The target is a B box-type domain-containing protein from Amphimedon queenslandica.

Target sequence: MHSLMKKTAVLPNPQEATCSDHGKPLELFCETCNTIICVTCQVRNHKHHEYDLIADSYTKHSQELRECLSPIEGKKEALKKVLSAIEERECEIREKREGILEEIHEMVRILGTSPDSAENRYKFSCLLDTIGVQQPCGKELIESGST

Starting binder, a 69-residue minibinder: SPRERLRRFARQLRELIRRARRAGRPFSASLPELRRLFLRIMERTADELGVEIDDEDRRDADEFFRELA

A model of the two together, with the target as the first chain:
């Protein structure tokens, strides 16, 4: 068998923590002092303090932590939704501007003008700048350093 | 202003058409078809700029295409 105990048997049993004052197992948590105690500690030194079994205190404090973290997870999810909505809106705006660009290209085609001449490229660029349509990007990023 | 940007855009687009006409090449579509495309571009551009095409814009376009004929 490949039990986890065999794979980690290098460690002795770490749990038999005993109280150095009384020699008894540390099984209680004093909620008042925020410390782990034995039954003799509770009776002699922590009389009338609030206490629980360690397992019960762990469960209680773990639940309190989850409740503190739950609103943060909710805010994270809400922010993701807002970001997605912003991205969708940006895409819609870009598509509308690209549609206008496509129709201007159709007009240029009908007119029989070459978009490649330097004068026509300049006039075309001015037209696009007036309406805020961005020119294709990425061409400058691909330009090699061939100088 | 958006209205001024639309008017400047319209002038630039009309000038593009005029230069092509002066160059003497036949257009690959009829003038009525070109007029419809021009107005469609104007309407979409106006919508993007947040303004509406007004009667002056339409009158300017009609006059322009009449002069091209």

Every structure and binding outcome here is a computational prediction, not a measurement.

The first trial combines R5N in the binder's first helix with S28F and A29L in its loop. Arg5 hydrogen-bonds to the backbone of target Thr130, Ser28 shares a backbone hydrogen bond with target Ile110, and Ala29 packs against that same isoleucine. If we introduce all three, we see far looser predicted binding, so the starting design remains the parent, the design that substitutions build on. No reliable pose emerges. Asparagine may be too short, or the loop too crowded.

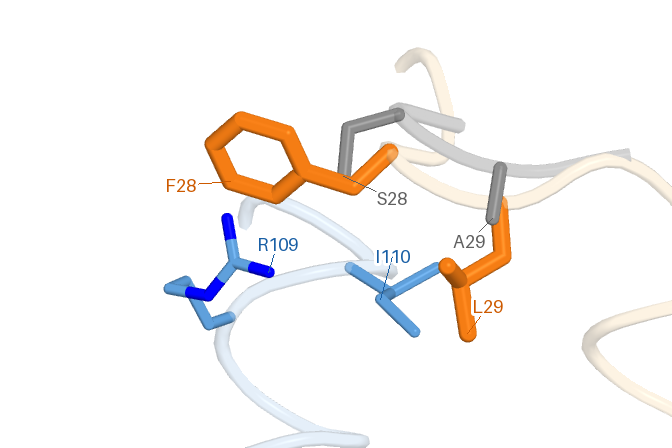
S28F and A29L overlaid on the parent's pose near target Arg109 and Ile110, with old side chains gray, new ones orange and target residues blue. Each close-up shows one of several predicted models, with close polar atoms joined by dashes; the description keeps to bonds found in a majority of the models.

Next is L16M in the first helix, where the binder's Leu16 rests against target Leu111. Predicted binding holds, and the parent stays. Methionine keeps that contact and also reaches Leu127, apparently an even trade between similar hydrophobic side chains.

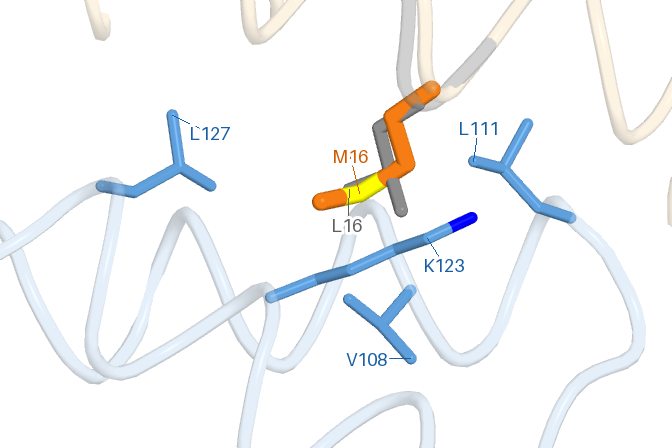
L16M with target Val108, Leu111, Lys123 and Leu127.

L16E puts a negative charge in place of the same Leu111-facing leucine. The change seems to do little to predicted binding and is not kept. Glu16 leaves Leu111 and forms a salt bridge with target Lys123, while binder Arg5, Phe38 and Glu48 lose contacts elsewhere. The new pairing may offset those losses, and the position evidently tolerates charge.

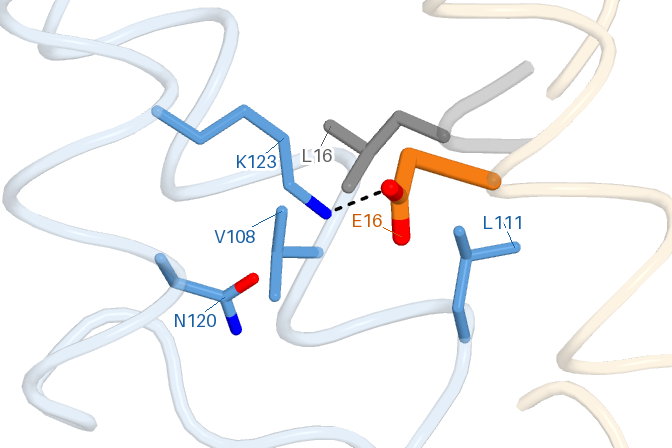
L16E with target Leu111, Asn120 and Lys123.

The fourth trial makes F9Y, L13M and L34F. In the first helix, Phe9 packs against target Ile104, Leu127 and Ile131, and Leu13 against Met107 and Leu127. Leu34, in the second helix, meets Met107 and Leu111. Together the substitutions make for a much worse predicted binder, with no dependable pose, and are dropped. This hydrophobic patch may be sensitive to shape or to an added hydroxyl, though no single substitution can be blamed.

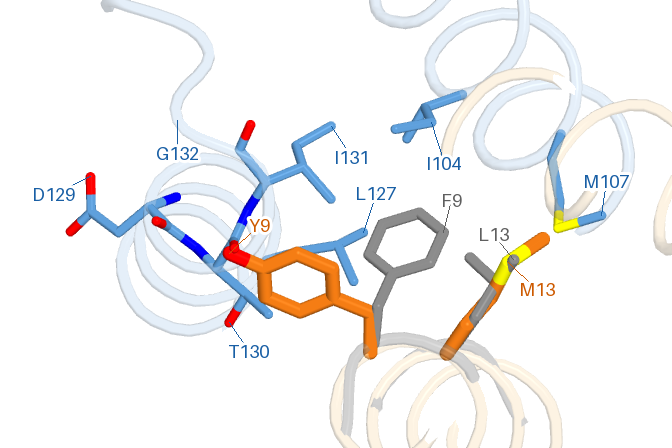
F9Y and L13M overlaid on the parent's pose, with target Ile104, Met107, Leu127 and Ile131.

Then come L16T, F27Y and R44T. Leu16 and the loop's Phe27 both touch target Leu111, while Arg44 in the second helix lies along Gly99, Ile100 and Glu103 and forms a salt bridge with the glutamate. This variant's computed binding is far weaker than the parent's, and it is set aside. Its pose is uncertain, but more polar groups near Leu111 and the missing charge near Glu103 could both contribute.

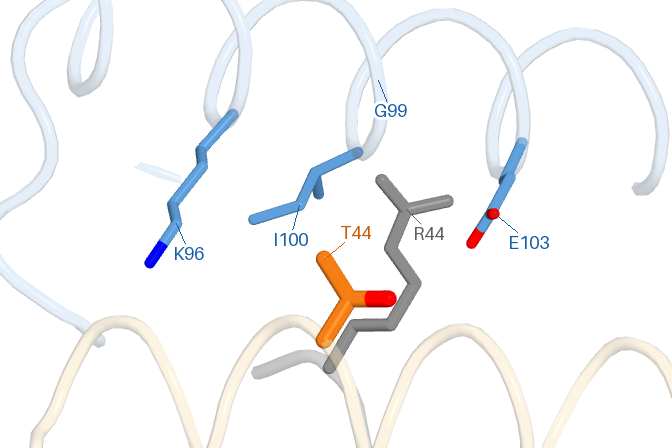
R44T with target Gly99, Ile100 and Glu103.

I17W replaces a first-helix isoleucine that sits against target Met107 and Leu111. The binder is now predicted to bind much less readily, so Ile17 stays. The model cannot place the variant with confidence. Tryptophan is also hydrophobic, which suggests that its large, rigid ring is the problem.

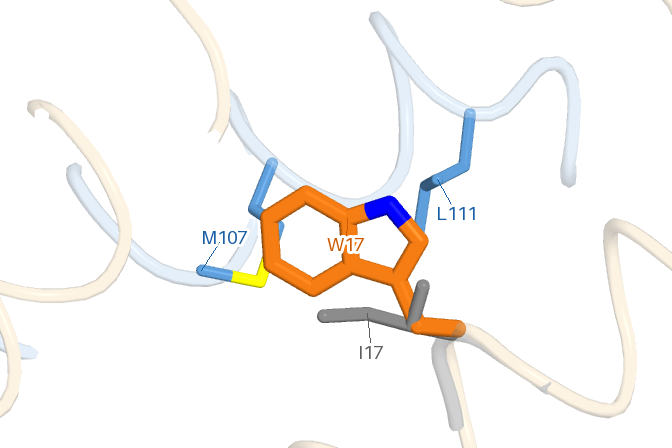
I17W with target Met107 and Leu111.

The seventh trial, R44H, changes only the arginine that runs past target Gly99 and Ile100 and pairs with Glu103. If we introduce it, predicted binding is steady, and the parent is unchanged. His44 still packs on Ile100 and now hydrogen-bonds to Glu103. A polar partner for the glutamate seems sufficient here, even without a salt bridge.

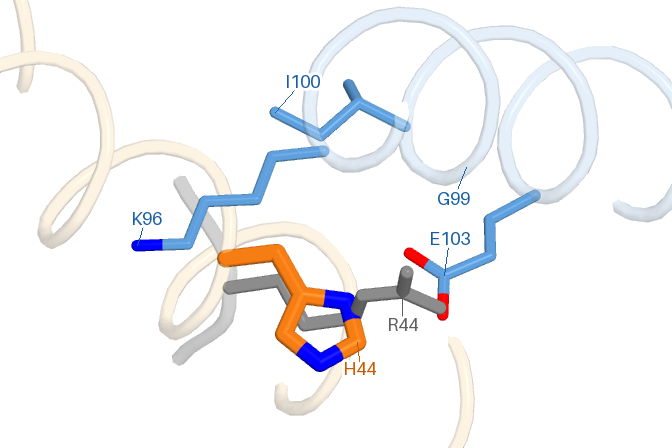
R44H with target Gly99, Ile100 and Glu103.

L37N alters a second-helix leucine that contacts target Glu103, Glu106 and Met107. Predicted binding worsens sharply, leaving no trustworthy pose, and the substitution is discarded. Asparagine is similar in size but polar. Despite the nearby charges, leucine's job is probably to cover Met107 and the carbon stems of the glutamates.

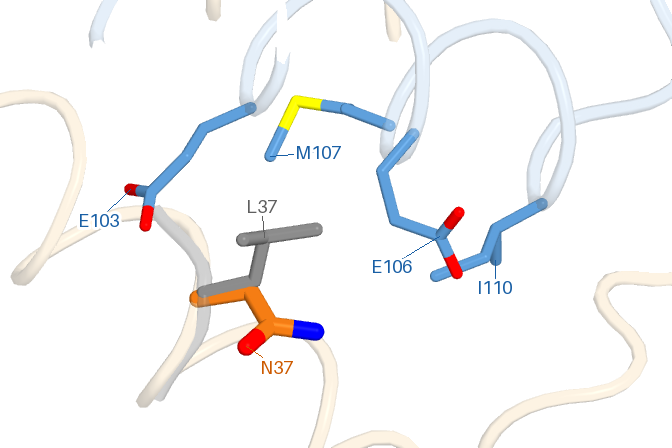
L37N overlaid on the parent's pose, with target Glu103, Glu106 and Met107.

One helical turn along, R40Y replaces an arginine that both packs against target Glu103 and forms a salt bridge with it. The change seems to hurt badly in the prediction, and Arg40 is retained. No convincing complex forms. Losing the charge is a plausible cause, although a stiff aromatic ring may also fit poorly where a flexible chain lay.

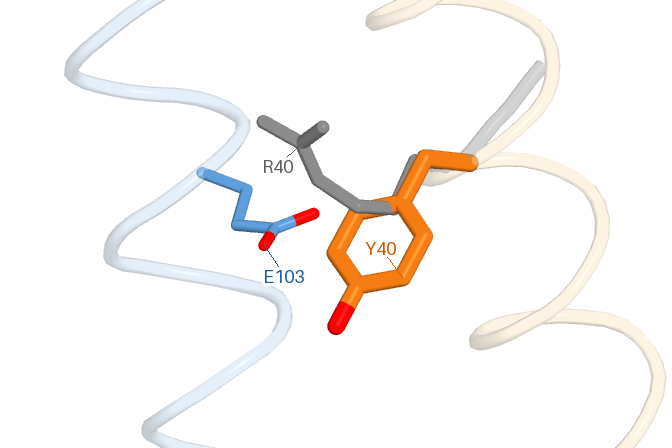
R40Y overlaid on the parent's pose beside target Glu103.

Back in the first helix, Q12T shortens a glutamine that packs against target Leu127 and hydrogen-bonds to Thr130. It makes for a better predicted binder and becomes the parent. Thr12 gives up the hydrogen bond but packs against both Lys123 and Leu127. Binder Glu15 also gains contact with Lys123, while Thr45 loses its packing on Ile131 and Glu48 its packing on Ile100. A compact side chain may let this helix settle more snugly around Lys123.

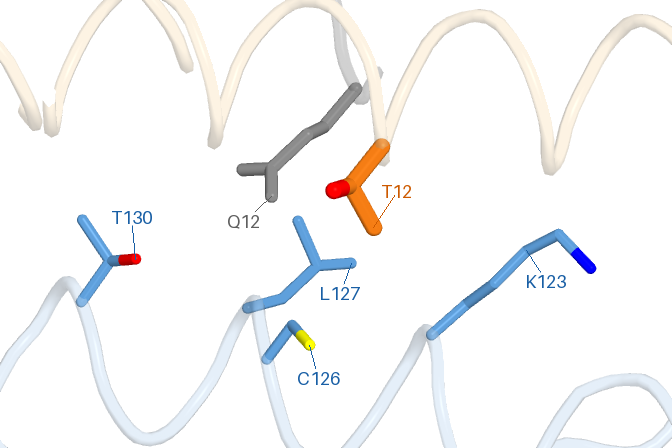
Q12T with target Lys123, Cys126, Leu127 and Thr130.

The eleventh trial combines F9M, T12Q and A29Y. In this parent, Phe9 touches target Ile104, Leu127, Thr130 and Ile131, Thr12 touches Lys123 and Leu127, and Ala29 touches Ile110. The variant's modelled binding is far weaker than the parent's, without a credible pose, and it goes no further. Restoring glutamine undoes the previous gain, but the starting design docked with it, so the lost ring at position 9 or the added bulk at 29 probably matters too.

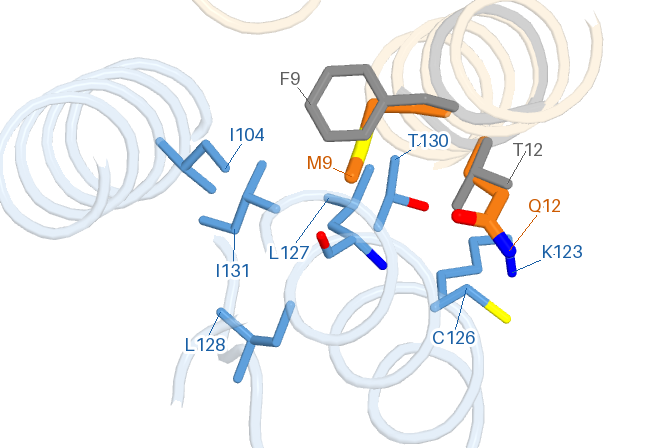
T12Q and F9M overlaid on the parent's pose, with target Ile104, Lys123, Leu127 and Ile131.

R19A trims a first-helix arginine that forms a salt bridge with target Glu119 but also sits near the like-charged Lys123. The binder is predicted to bind about as before, and the parent stands. Ala19 only grazes Glu119 and Asn120, and binder Arg22 takes over the salt bridge. With a neighbor stepping in and the repulsion removed, Arg19 looks dispensable.

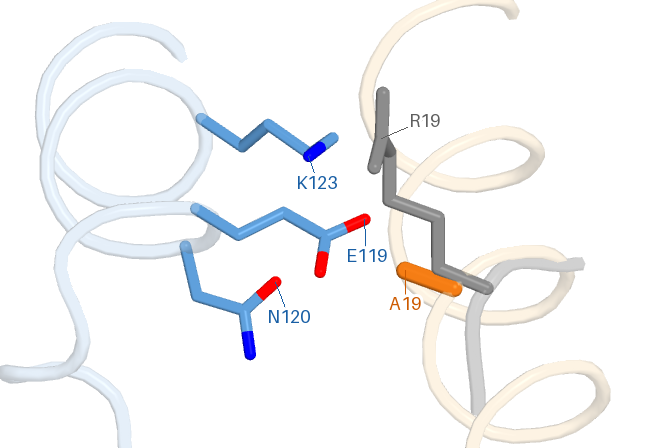
R19A with target Glu119, Asn120 and Lys123.

Next are F9Y, E15T and F27L. Phe9 lies on the target patch around Leu127 and Ile131, Glu15 against Lys123, and Phe27 against Leu111. If we introduce this set, predicted binding is far looser, and none of it carries forward. There is no reliable pose to inspect. Every variant so far that alters either phenylalanine has fared badly, hinting that the rings matter, but each carried other substitutions.

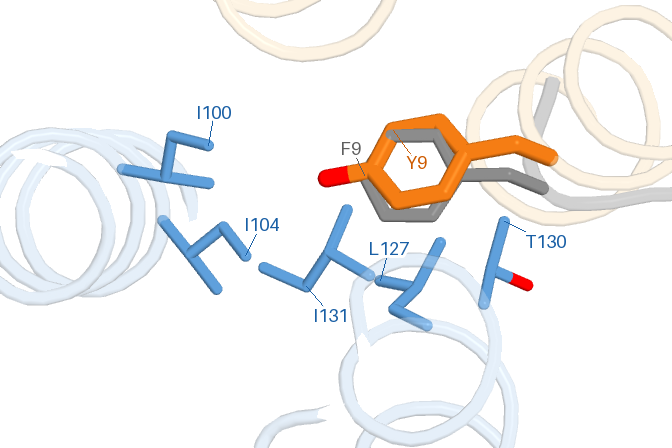
F9Y with target Ile104, Leu127, Thr130 and Ile131.

The fourteenth trial makes R5W, T45D and E48K. Arg5 hydrogen-bonds to the backbone of target Thr130. In the second helix, Thr45 just brushes Ile100, Thr130 and Ile131, and Glu48 forms a salt bridge with Arg97. Predicted binding worsens greatly, no clear pose is found, and the parent is kept. Lys48 would face the positive Lys96 and Arg97, Asp45 would bring charge near hydrophobic residues, and Trp5 may not reproduce the hydrogen bond. Any of these could be responsible.

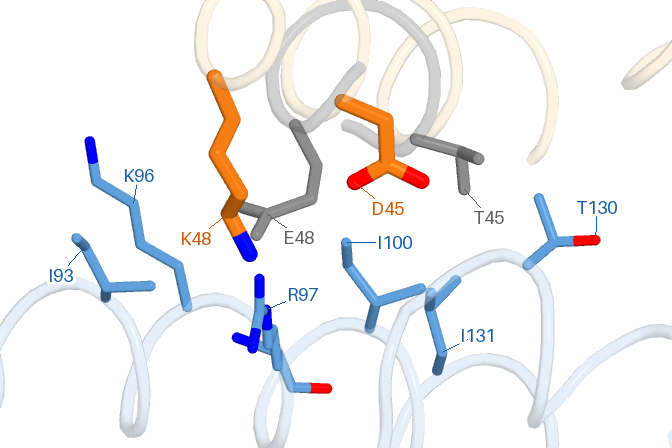
E48K and T45D overlaid on the parent's pose, with target Lys96, Arg97, Ile100 and Ile131.

L16M, R19G and E48L come next. Leu16 now contacts target Leu111, Asn120 and Lys123, Arg19 pairs with Glu119 close to Lys123, and Glu48 pairs with Arg97. The combination seems to help predicted binding and becomes the parent. Met16 packs against Asn120, Lys123 and Leu127, while Gly19 scarcely reaches Glu119. Leu48 trades the salt bridge for packing on Ile100, Ile131, Lys96 and Arg97, whose long side chains offer nonpolar surface. Since L16M and R19A were each neutral earlier, Leu48 is a tempting explanation, but it is never tested alone.

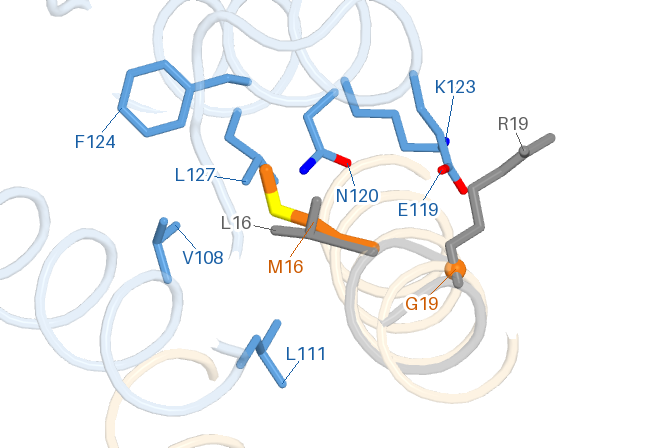
L16M and R19G with target Glu119, Asn120, Lys123 and Leu127.

The sixteenth trial combines M16I, G19A and R44K. Met16 touches target Asn120, Lys123 and Leu127, Gly19 lightly touches Glu119, and Arg44 spans Gly99, Ile100 and Glu103. The result is an essentially unchanged predicted binder, so the parent remains. Ile16 packs on Lys123, Phe124 and Leu127, Ala19 makes only glancing contacts, and Lys44 preserves the Glu103 salt bridge and Ile100 packing. Binder Phe9 loses Ile104 and Leu48 loses Arg97, but these conservative swaps appear to keep enough of the interface intact.

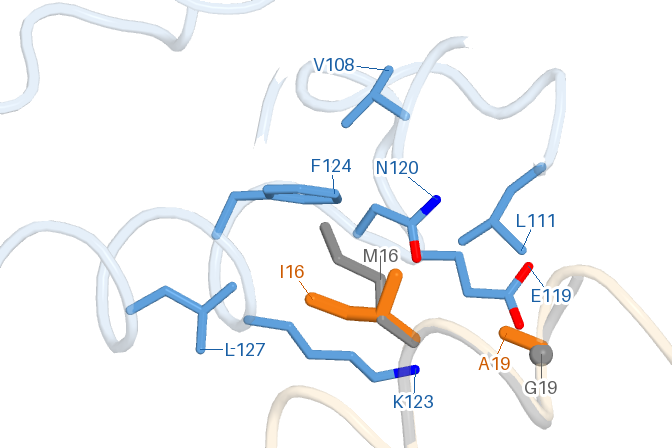
M16I and G19A with target Glu119, Lys123, Phe124 and Leu127.

The best design overall comes from the fifteenth trial and carries Q12T, L16M, R19G and E48L. It is predicted to bind far better than the starting design, with a confidently modelled interface that also includes a salt bridge from binder Asp47 to target Lys96.

Final sequence: SPRERLRRFARTLREMIRGARRAGRPFSASLPELRRLFLRIMERTADLLGVEIDDEDRRDADEFFRELA

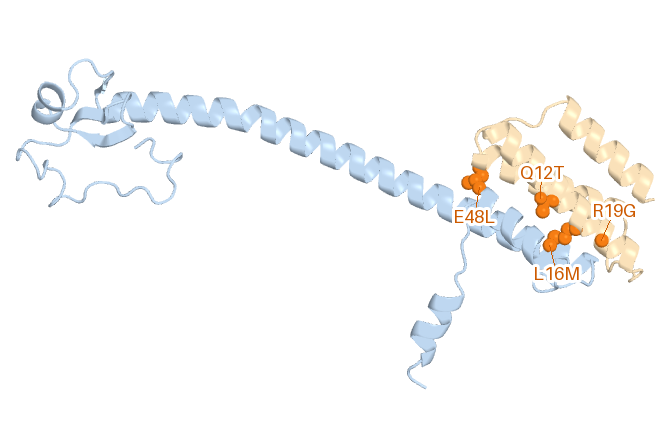
The final complex, with the target pale blue, the binder pale orange and the side chains that differ from the start as orange spheres.

The predictions favor a binder that covers the target's Ile104, Met107, Leu111, Leu127 and Ile131 with well-fitted hydrophobic side chains. Binder Phe9, Leu13, Ile17, Phe27, Leu34, Leu37, Phe38 and Ile41 supply that surface, with the clearest evidence for a modest-sized residue at 17 and a nonpolar one at 37. Around it, the models favor Arg40 facing target Glu103, a compact threonine at 12 and, less certainly, leucine at 48 against target Ile100 and Ile131. There is more freedom at 16, which accepts several hydrophobic residues or glutamate, at 19, which can be small, and at 44, where arginine, lysine or histidine can engage Glu103.

The predictions argue most directly against tryptophan at 17, asparagine at 37 and tyrosine at 40. Combined substitutions also suggest caution about replacing Arg5, Phe9 or Phe27, enlarging the loop residues beside target Ile110, or pointing a positive charge at target Lys96 and Arg97.